Side-chain edits in a minibinder against a phage lysozyme

The binder covers a mostly helical surface of a lysozyme from an unclassified Caudoviricetes phage. The patch includes the start of the target chain and mixes nonpolar side chains with acidic and basic ones.

The target sequence, which may be one domain of the protein, is: MSFTKVIAFEEGFRAKPYKDSLGYPTIGYGIKLANKNANIDHFECEIPEPVARMWLESHALKEEAKLCQYAWFIDQPKDVQDILVSMCYQLGLKGLLGFKKMIAALCVNDTETAAKEALDSKWARSDSPNRAQRHARVIRGESIDDVYGGLI

The starting binder, of 93 residues, is: SRARLVRNFRRLVALLEKYASQASDLGLEYLERIKKYTELLKNRERSQDDAFNAVKMLARKYARALAKAGAREEGEEVLRATEEVKRQYDADN

Folding the sequences together gives this model.
Amino acid sequence: MSFTKVIAFEEGFRAKPYKDSLGYPTIGYGIKLANKNANIDHFECEIPEPVARMWLESHALKEEAKLCQYAWFIDQPKDVQDILVSMCYQLGLKGLLGFKKMIAALCVNDTETAAKEALDSKWARSDSPNRAQRHARVIRGESIDDVYGGLI
Amino acid sequence: SRARLVRNFRRLVALLEKYASQASDLGLEYLERIKKYTELLKNRERSQDDAFNAVKMLARKYARALAKAGAREEGEEVLRATEEVKRQYDADN
Repeated sequence: MSFTKVIAFEEGFRAKPYKDSLGYPTIGYGIKLANKNANIDHFECEIPEPVARMWLESHALKEEAKLCQYAWFIDQPKDVQDILVSMCYQLGLKGLLGFKKMIAALCVNDTETAAKEALDSKWARSDSPNRAQRHARVIRGESIDDVYGGLI
Repeated sequence: SRARLVRNFRRLVALLEKYASQASDLGLEYLERIKKYTELLKNRERSQDDAFNAVKMLARKYARALAKAGAREEGEEVLRATEEVKRQYDADN
């Protein structure tokens, strides 16, 4: 599944617990273990990479399933759907739904505006600028293979 | 109700597998995802609503892939079967 490869590249693998850029205890391919204020030292676990890939796939499918209640998601081409799943994986559903102008543009198939609005965000300017640029290229109409083919 | 939904998904999967030789690579990916959602539902790893919404979308896209590949009547049969799963799901919930 192409969203699995995209998410694995964007999140990177870490076998032991770490704090992500926002302070969340995290493991594997970007799986949050607890809320932001939890003590990372309480997590004495390690995950083998093949198991982390299975967890990534299961979690991404859960995020996809949540998005299937929205027409603006369902109506998108597969590559755009996979990118939206990648965004939901990183940001959570609440975080993705906060991209109101991007979603409004997706509703009317204005791919140029959708990409522009995705980049007009703290996510794109500060949190994940390179990921946001790659995702915006796919939202605008480039294929995942063209954007990620040299990177995966 | 979970057991009934799993049975309905498996019946849908059997229909889709019947037409797999006529599906595109994209269609076969949708079928693979439907199989994964069916197992997640069976194993209580997904809510019934989440699994149903995903399988409904994927089955409809599978039907479009069949139609684009020249299997229009097979795609229409898949759509009818998908709507029957929806009807039974709505009646149960």

The binder meets the target with its second and third helices and the loop between them. Each trial edits the best design so far, called the reference, and is compared with it. All structures and effects on binding are computed, not measured, and may be mistaken.

Trial 1. The edit is phenylalanine in place of Arg33, on the binder's second helix. The arginine lies against target Met1 and Phe3 and forms salt bridges with target Glu64 and Asp82, despite the nearby positive charge of target Lys78. Predicted affinity falls sharply. The model finds no reliable position for this binder, probably because an aromatic ring cannot pair with the two acids.

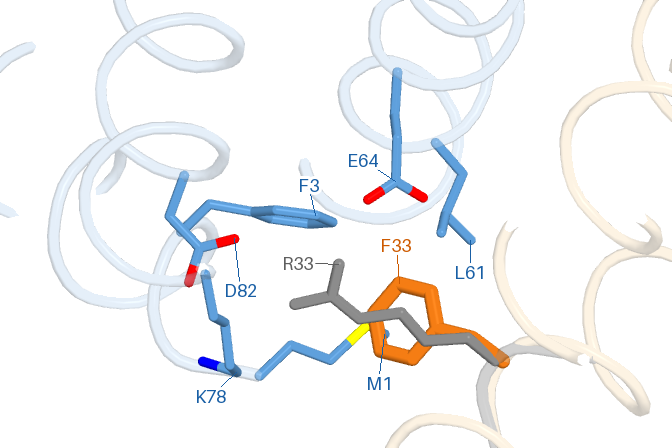
Phenylalanine (orange) in place of binder Arg33 (gray), laid onto the reference pose, with target residues including Glu64 and Asp82 in blue. Here and below, any dashes link polar atoms that lie close in one sampled model; the description keeps to bonds found in a majority of the models.

Trial 2. Isoleucine goes in place of Lys36, a second-helix residue that touches target Met1 and Leu61 and forms a salt bridge with target Glu57. The edit is predicted to be harmful. The binder's placement becomes uncertain, so contacts cannot explain the result, although a side chain branched next to the backbone may fit poorly here.

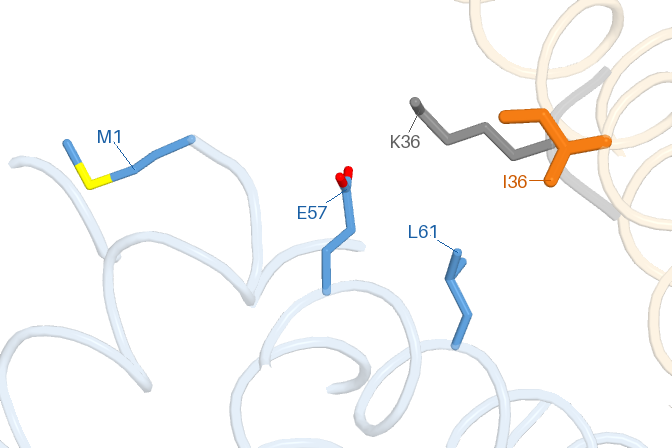
Isoleucine in place of binder Lys36, with target Met1, Glu57 and Leu61.

Trial 3. The binder's loop receives tryptophan in place of Arg46, which hydrogen-bonds to target Ser58 and rests against target Lys62. Predicted affinity decreases. The tryptophan lies on target Ala65 instead, while binder Arg33 loses target Phe3 and Asp82, and binder Lys36 no longer packs against target Glu57. The large ring may push the interface out of register.

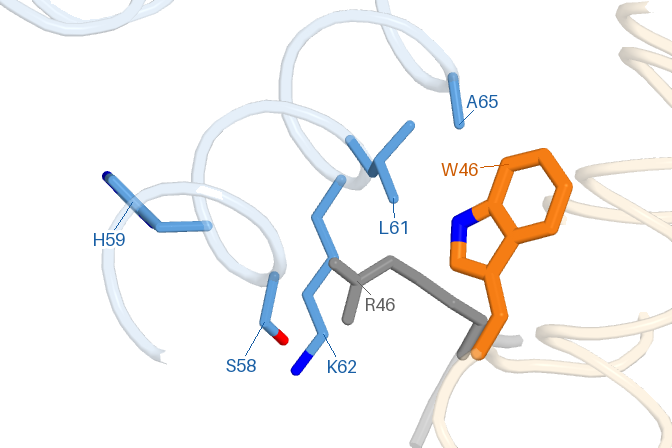
Tryptophan in place of binder Arg46, with target Ser58, Lys62 and Ala65.

Trial 4. Aspartate in place of Glu29 shortens a second-helix side chain that forms a salt bridge with target Lys78 and sits near the like charge of target Asp82. Predicted affinity rises greatly, and this variant becomes the reference. The aspartate keeps those contacts and adds a hydrogen bond to the backbone of target Ser2. Binder Tyr30 now meets target Lys78, and binder Glu32 meets target Met1, though it also nears the target's acidic Glu57. The shorter acid may let the helix settle closer in this design.

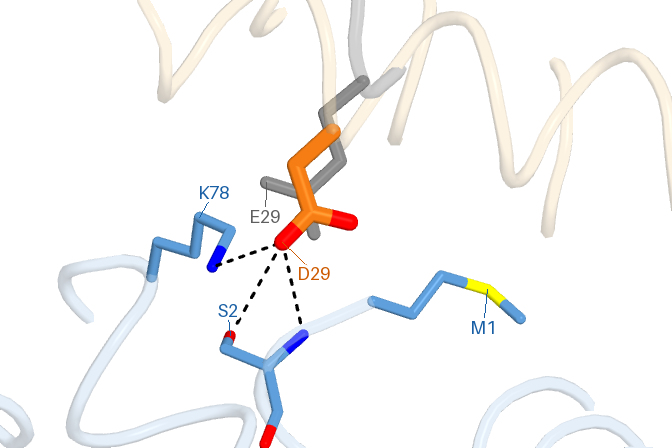
Aspartate in place of binder Glu29, with target Met1, Ser2 and Lys78.

Trial 5. Proline is tried in place of Arg33, the binder's partner for target Glu64 and Asp82. By the model, the variant is far less likely to bind. No dependable complex emerges. Proline offers no charge and lacks the backbone hydrogen that a helix uses, so it probably disturbs both pairing and shape.

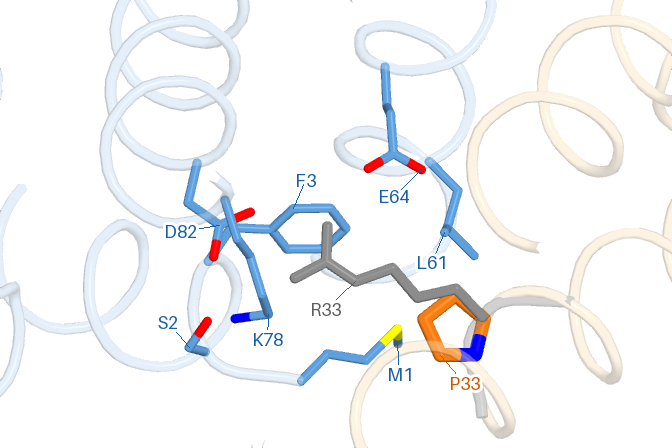
Proline in place of binder Arg33, overlaid on the reference pose, with target Phe3, Glu64 and Asp82.

Trial 6. The edit is tyrosine in place of Lys36, which touches target Met1, Glu57 and Leu61. It is predicted to be very harmful. The model cannot place the binder with confidence, so crowding by the large ring is only a possible explanation.

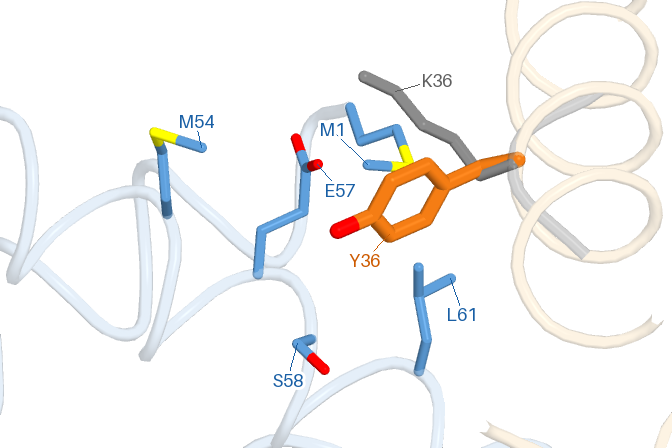
Tyrosine in place of binder Lys36, overlaid on the reference pose, with target Met1, Glu57 and Leu61.

Trial 7. Histidine in place of Tyr30 changes the second-helix ring that rests against target Lys78. Predicted affinity decreases steeply. The histidine touches the same lysine, so the contacts do not explain the loss. Its smaller, more polar ring may cover the lysine's carbon chain less well.

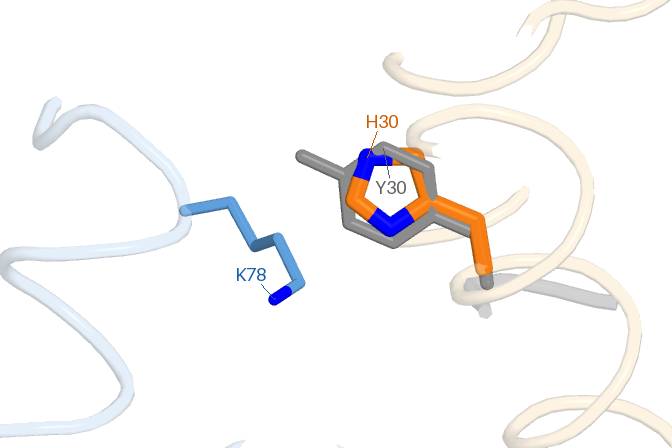
Histidine in place of binder Tyr30, with target Lys78.

Trial 8. Two edits come together: glutamate in place of Arg33 and tyrosine in place of Lys36. The arginine pairs with target Glu64 and Asp82, and the lysine with target Glu57. The combination is predicted to be strongly harmful, and the bound arrangement is uncertain. An acid facing two acids should be repelled, but the tyrosine alone is already costly, so the glutamate's share is unknown.

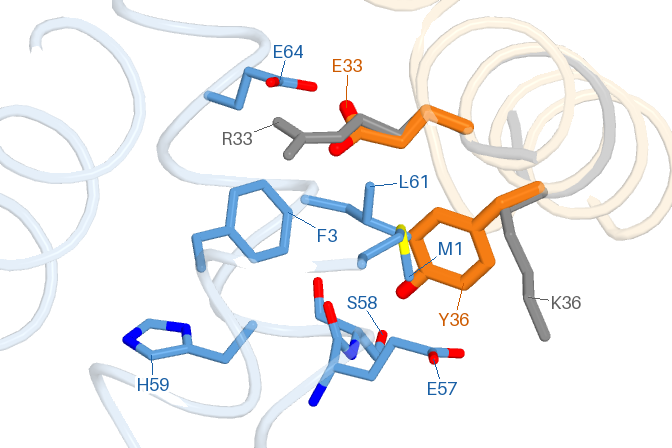
Glutamate and tyrosine in place of binder Arg33 and Lys36, overlaid on the reference pose, with target Glu57, Leu61 and Glu64.

Trial 9. On the third helix, isoleucine goes in place of Asp50, which lies against target Ala65. Predicted affinity falls a long way. There is no trustworthy placement from which to read contacts. Isoleucine's branch next to the backbone may be awkward at this point in the helix.

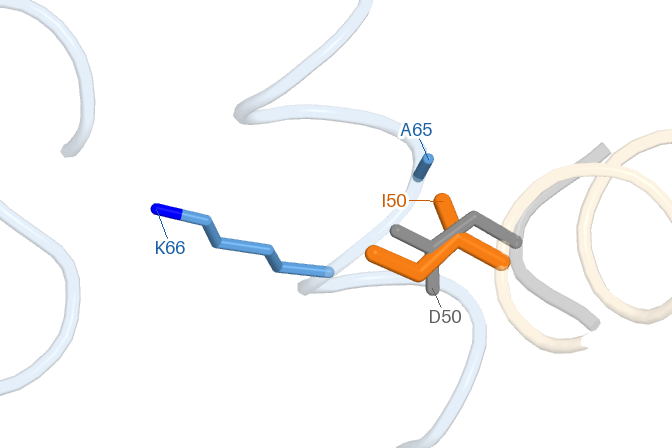
Isoleucine in place of binder Asp50, with target Ala65 and Lys66.

Trial 10. Alanine goes in place of both Lys36 and Arg46. The lysine touches target Met1, Glu57 and Leu61, and the arginine touches target Ser58 and Lys62. Predicted affinity increases, and both edits enter the reference. Binder Ala36 only grazes target Met1 and Leu61, and binder Ala46 makes no lasting contact. Elsewhere, binder Tyr37 and Met57 gain packing against target Glu64 and Phe73, respectively, and binder Asp29 and Glu32 are no longer close to target acids. Trimming long side chains may let their neighbors fit better, though neither edit can be credited alone.

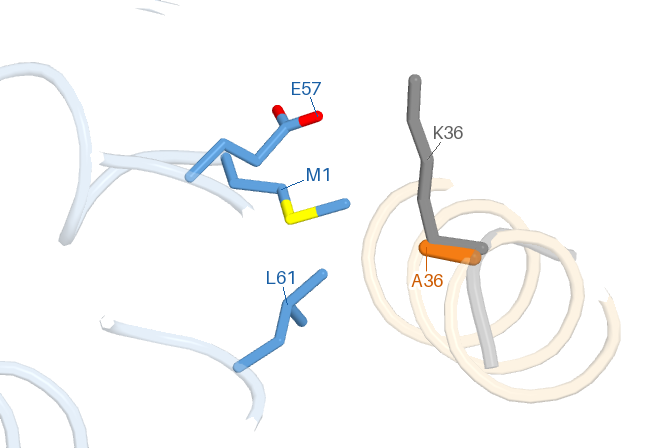
Alanine in place of binder Lys36, with target Met1, Glu57 and Leu61.

Trial 11. Leucine in place of Tyr30 exchanges the ring beside target Lys78 for an aliphatic group. This variant is much less likely to bind, by the model. The leucine has no consistent partner, and binder Leu26, Asp50 and Asn53 lose their packing, although binder Arg33 and Leu58 gain some. Together with the histidine result, this suggests that tyrosine's long ring helps seat the binder.

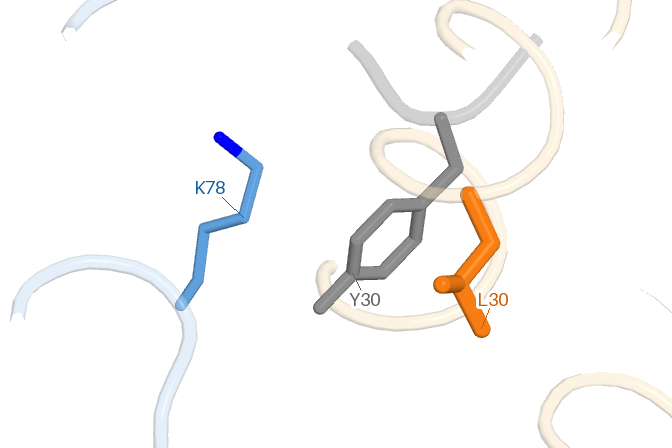
Leucine in place of binder Tyr30, with target Lys78.

Trial 12. The edit is histidine in place of Arg33, which still reaches target Met1, Phe3, Glu64 and Asp82. Predicted affinity falls heavily, and the model settles on no clear complex. Histidine is short and mostly uncharged at neutral pH, so it probably cannot span the two acids.

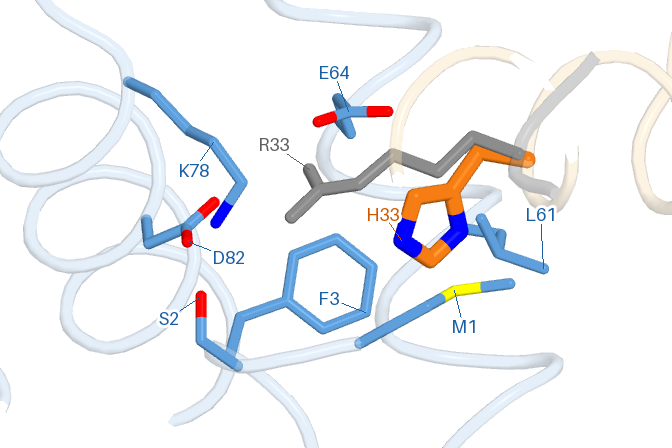
Histidine in place of binder Arg33, overlaid on the reference pose, with target Met1, Phe3, Glu64 and Asp82.

Trial 13. Glutamate goes in place of Tyr37 on the second helix. The tyrosine covers target Leu61, Glu64 and Ala65, with hydrogen bonds to the acid's side chain and the backbone of the other two. The edit is predicted to be severely harmful. The binder has no convincing placement, plausibly because the ring's packing is gone and a negative charge would face target Glu64.

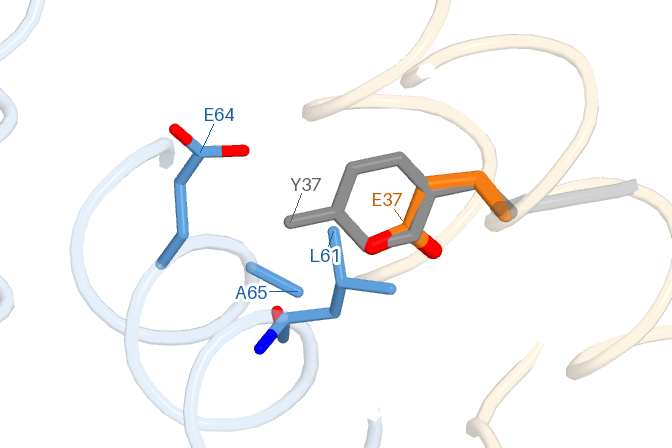
Glutamate in place of binder Tyr37, overlaid on the reference pose, with target Leu61, Glu64 and Ala65.

Trial 14. The loop takes isoleucine in place of Ala46, which has no regular contact with the target. The edit is predicted to be helpful and joins the reference. The isoleucine only brushes target Ala65. Binder Glu32 gains a hydrogen bond to the backbone of target Met1, and binder Arg33 reaches target Leu61, although binder Asp29 again nears target Asp82. The benefit may be indirect, through a small adjustment of the loop.

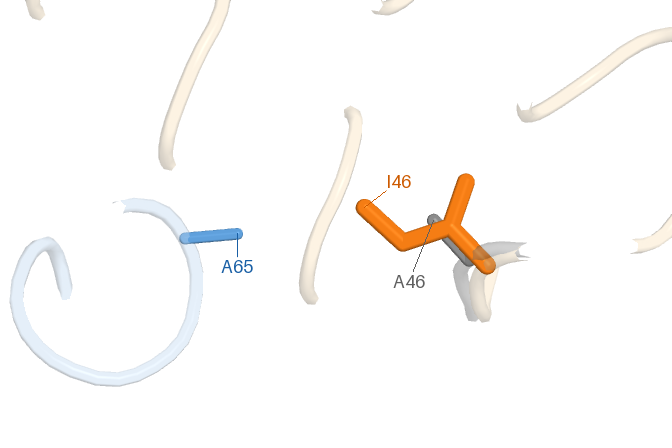
Isoleucine in place of binder Ala46, with target Ala65.

Trial 15. Glutamate in place of Ala14 accompanies leucine in place of Asp50. The alanine, on the first helix, has no stable target contact, while the aspartate touches target Ala65. Predicted affinity is about unchanged, and the reference stays. The glutamate finds no partner, but the leucine lies against target Ala65, Lys66 and Gln69. Binder Asp29 gains target Met1, while binder Glu45 loses its salt bridge to target Lys62 and binder Asn53 leaves target Cys68. These changes may cancel. Leucine's apparent tolerance suggests that isoleucine's difficulty at this position lies in its shape.

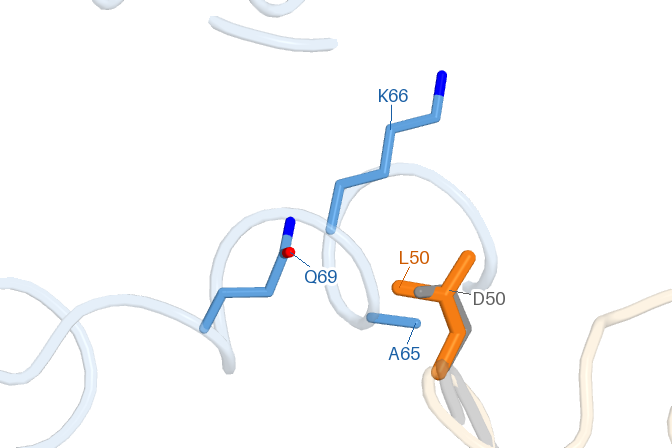
Leucine in place of binder Asp50, with target Ala65, Lys66 and Gln69.

Trial 16. The edits are glutamate in place of Asp29, which contacts target Ser2 and Lys78, and aspartate in place of binder Arg64, a third-helix residue without a regular target partner. The pair is predicted to be harmless but brings no gain and is not kept. Binder Asp64 stays out of contact. Binder Glu29 adds a hydrogen bond to the side chain of target Ser2, while the contacts that binder Glu32 and Arg33 gain in trial 14 disappear. The contrast with trial 4 suggests that the preferred acid depends on the surrounding sequence.

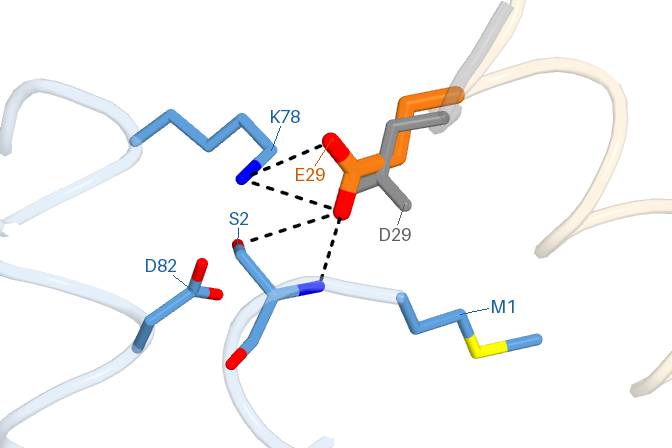
Glutamate in place of binder Asp29, with target Met1, Ser2, Lys78 and Asp82.

Trial 17. Aspartate goes in place of Glu45 in the loop, and methionine in place of Ala54 on the third helix. The glutamate holds target Lys62 through a salt bridge and a hydrogen bond from its own backbone, and the alanine sits against target Ala65. Predicted affinity decreases greatly. The shorter acid scarcely reaches the lysine, the methionine spreads over target Glu64, Ala65 and Cys68, and binder Tyr30 and Arg33 lose target Lys78 and Leu61, respectively. The broken bridge, the added bulk or both could be responsible.

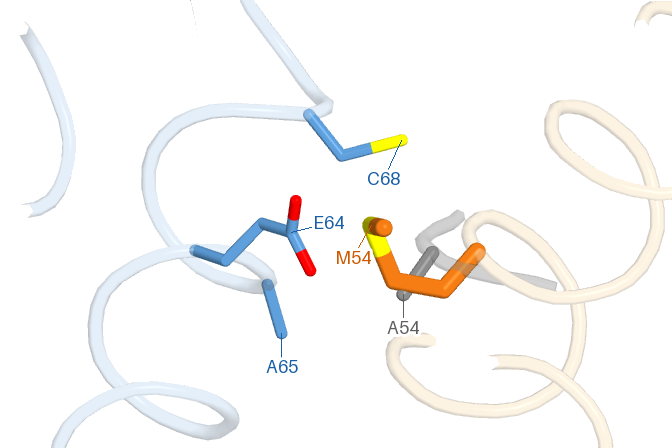
Methionine in place of binder Ala54, with target Glu64, Ala65 and Cys68.

Trial 18. Glutamate in place of Asp29 is combined with leucine in place of Asp50. The first aspartate touches target Ser2 and Lys78, and the second touches target Ala65. By the model, the variant is about as likely to bind as the reference, which stands. The glutamate adds a hydrogen bond to target Ser2 and the leucine adds packing against target Lys66. Binder Tyr30, Glu32 and Arg33 each give up a contact, which may offset those gains.

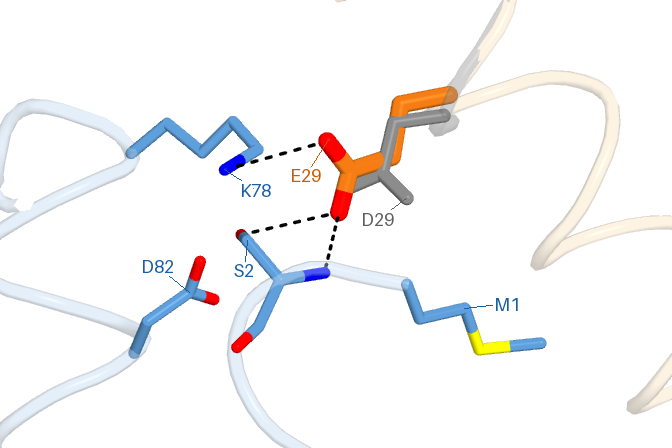
Glutamate in place of binder Asp29, shown with target Met1, Ser2, Lys78 and Asp82.

The best design overall is that of trial 14, with aspartate in place of Glu29, alanine in place of Lys36 and isoleucine in place of Arg46. Its predicted affinity is far above that of the starting binder, and its interface is modelled with confidence.

Its sequence is: SRARLVRNFRRLVALLEKYASQASDLGLDYLERIKAYTELLKNREISQDDAFNAVKMLARKYARALAKAGAREEGEEVLRATEEVKRQYDADN

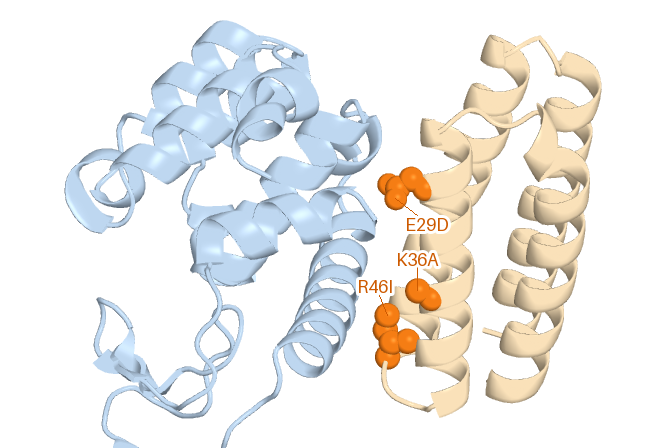
The final complex, with the target pale blue, the binder pale orange and the side chains that differ from the start as orange spheres.

Against this target, the predictions favor an interface centered on the binder's second helix. It calls for arginine at position 33 to bridge target Glu64 and Asp82, tyrosine at 37 to pack and hydrogen-bond along target Leu61, Glu64 and Ala65, and tyrosine at 30 beside target Lys78. Every replacement tried at these positions greatly lowers predicted affinity. An acid at binder position 29 pairs with the same lysine, with aspartate strongly preferred in the starting sequence and no clear preference in the later combinations.

Around this core, the predictions favor alanine at binder position 36, tested only alongside a loop edit, and isoleucine at 46. They also favor keeping binder Glu45 opposite target Lys62 and the small binder Ala54 against target Ala65, although these two are tested only together. Binder position 50 accepts aspartate or, in paired edits, leucine. The predictions argue against large rings at binder positions 36 and 46 and against isoleucine at 36 and 50. In general, they favor edits at the margins that leave the central arginine and tyrosines well seated.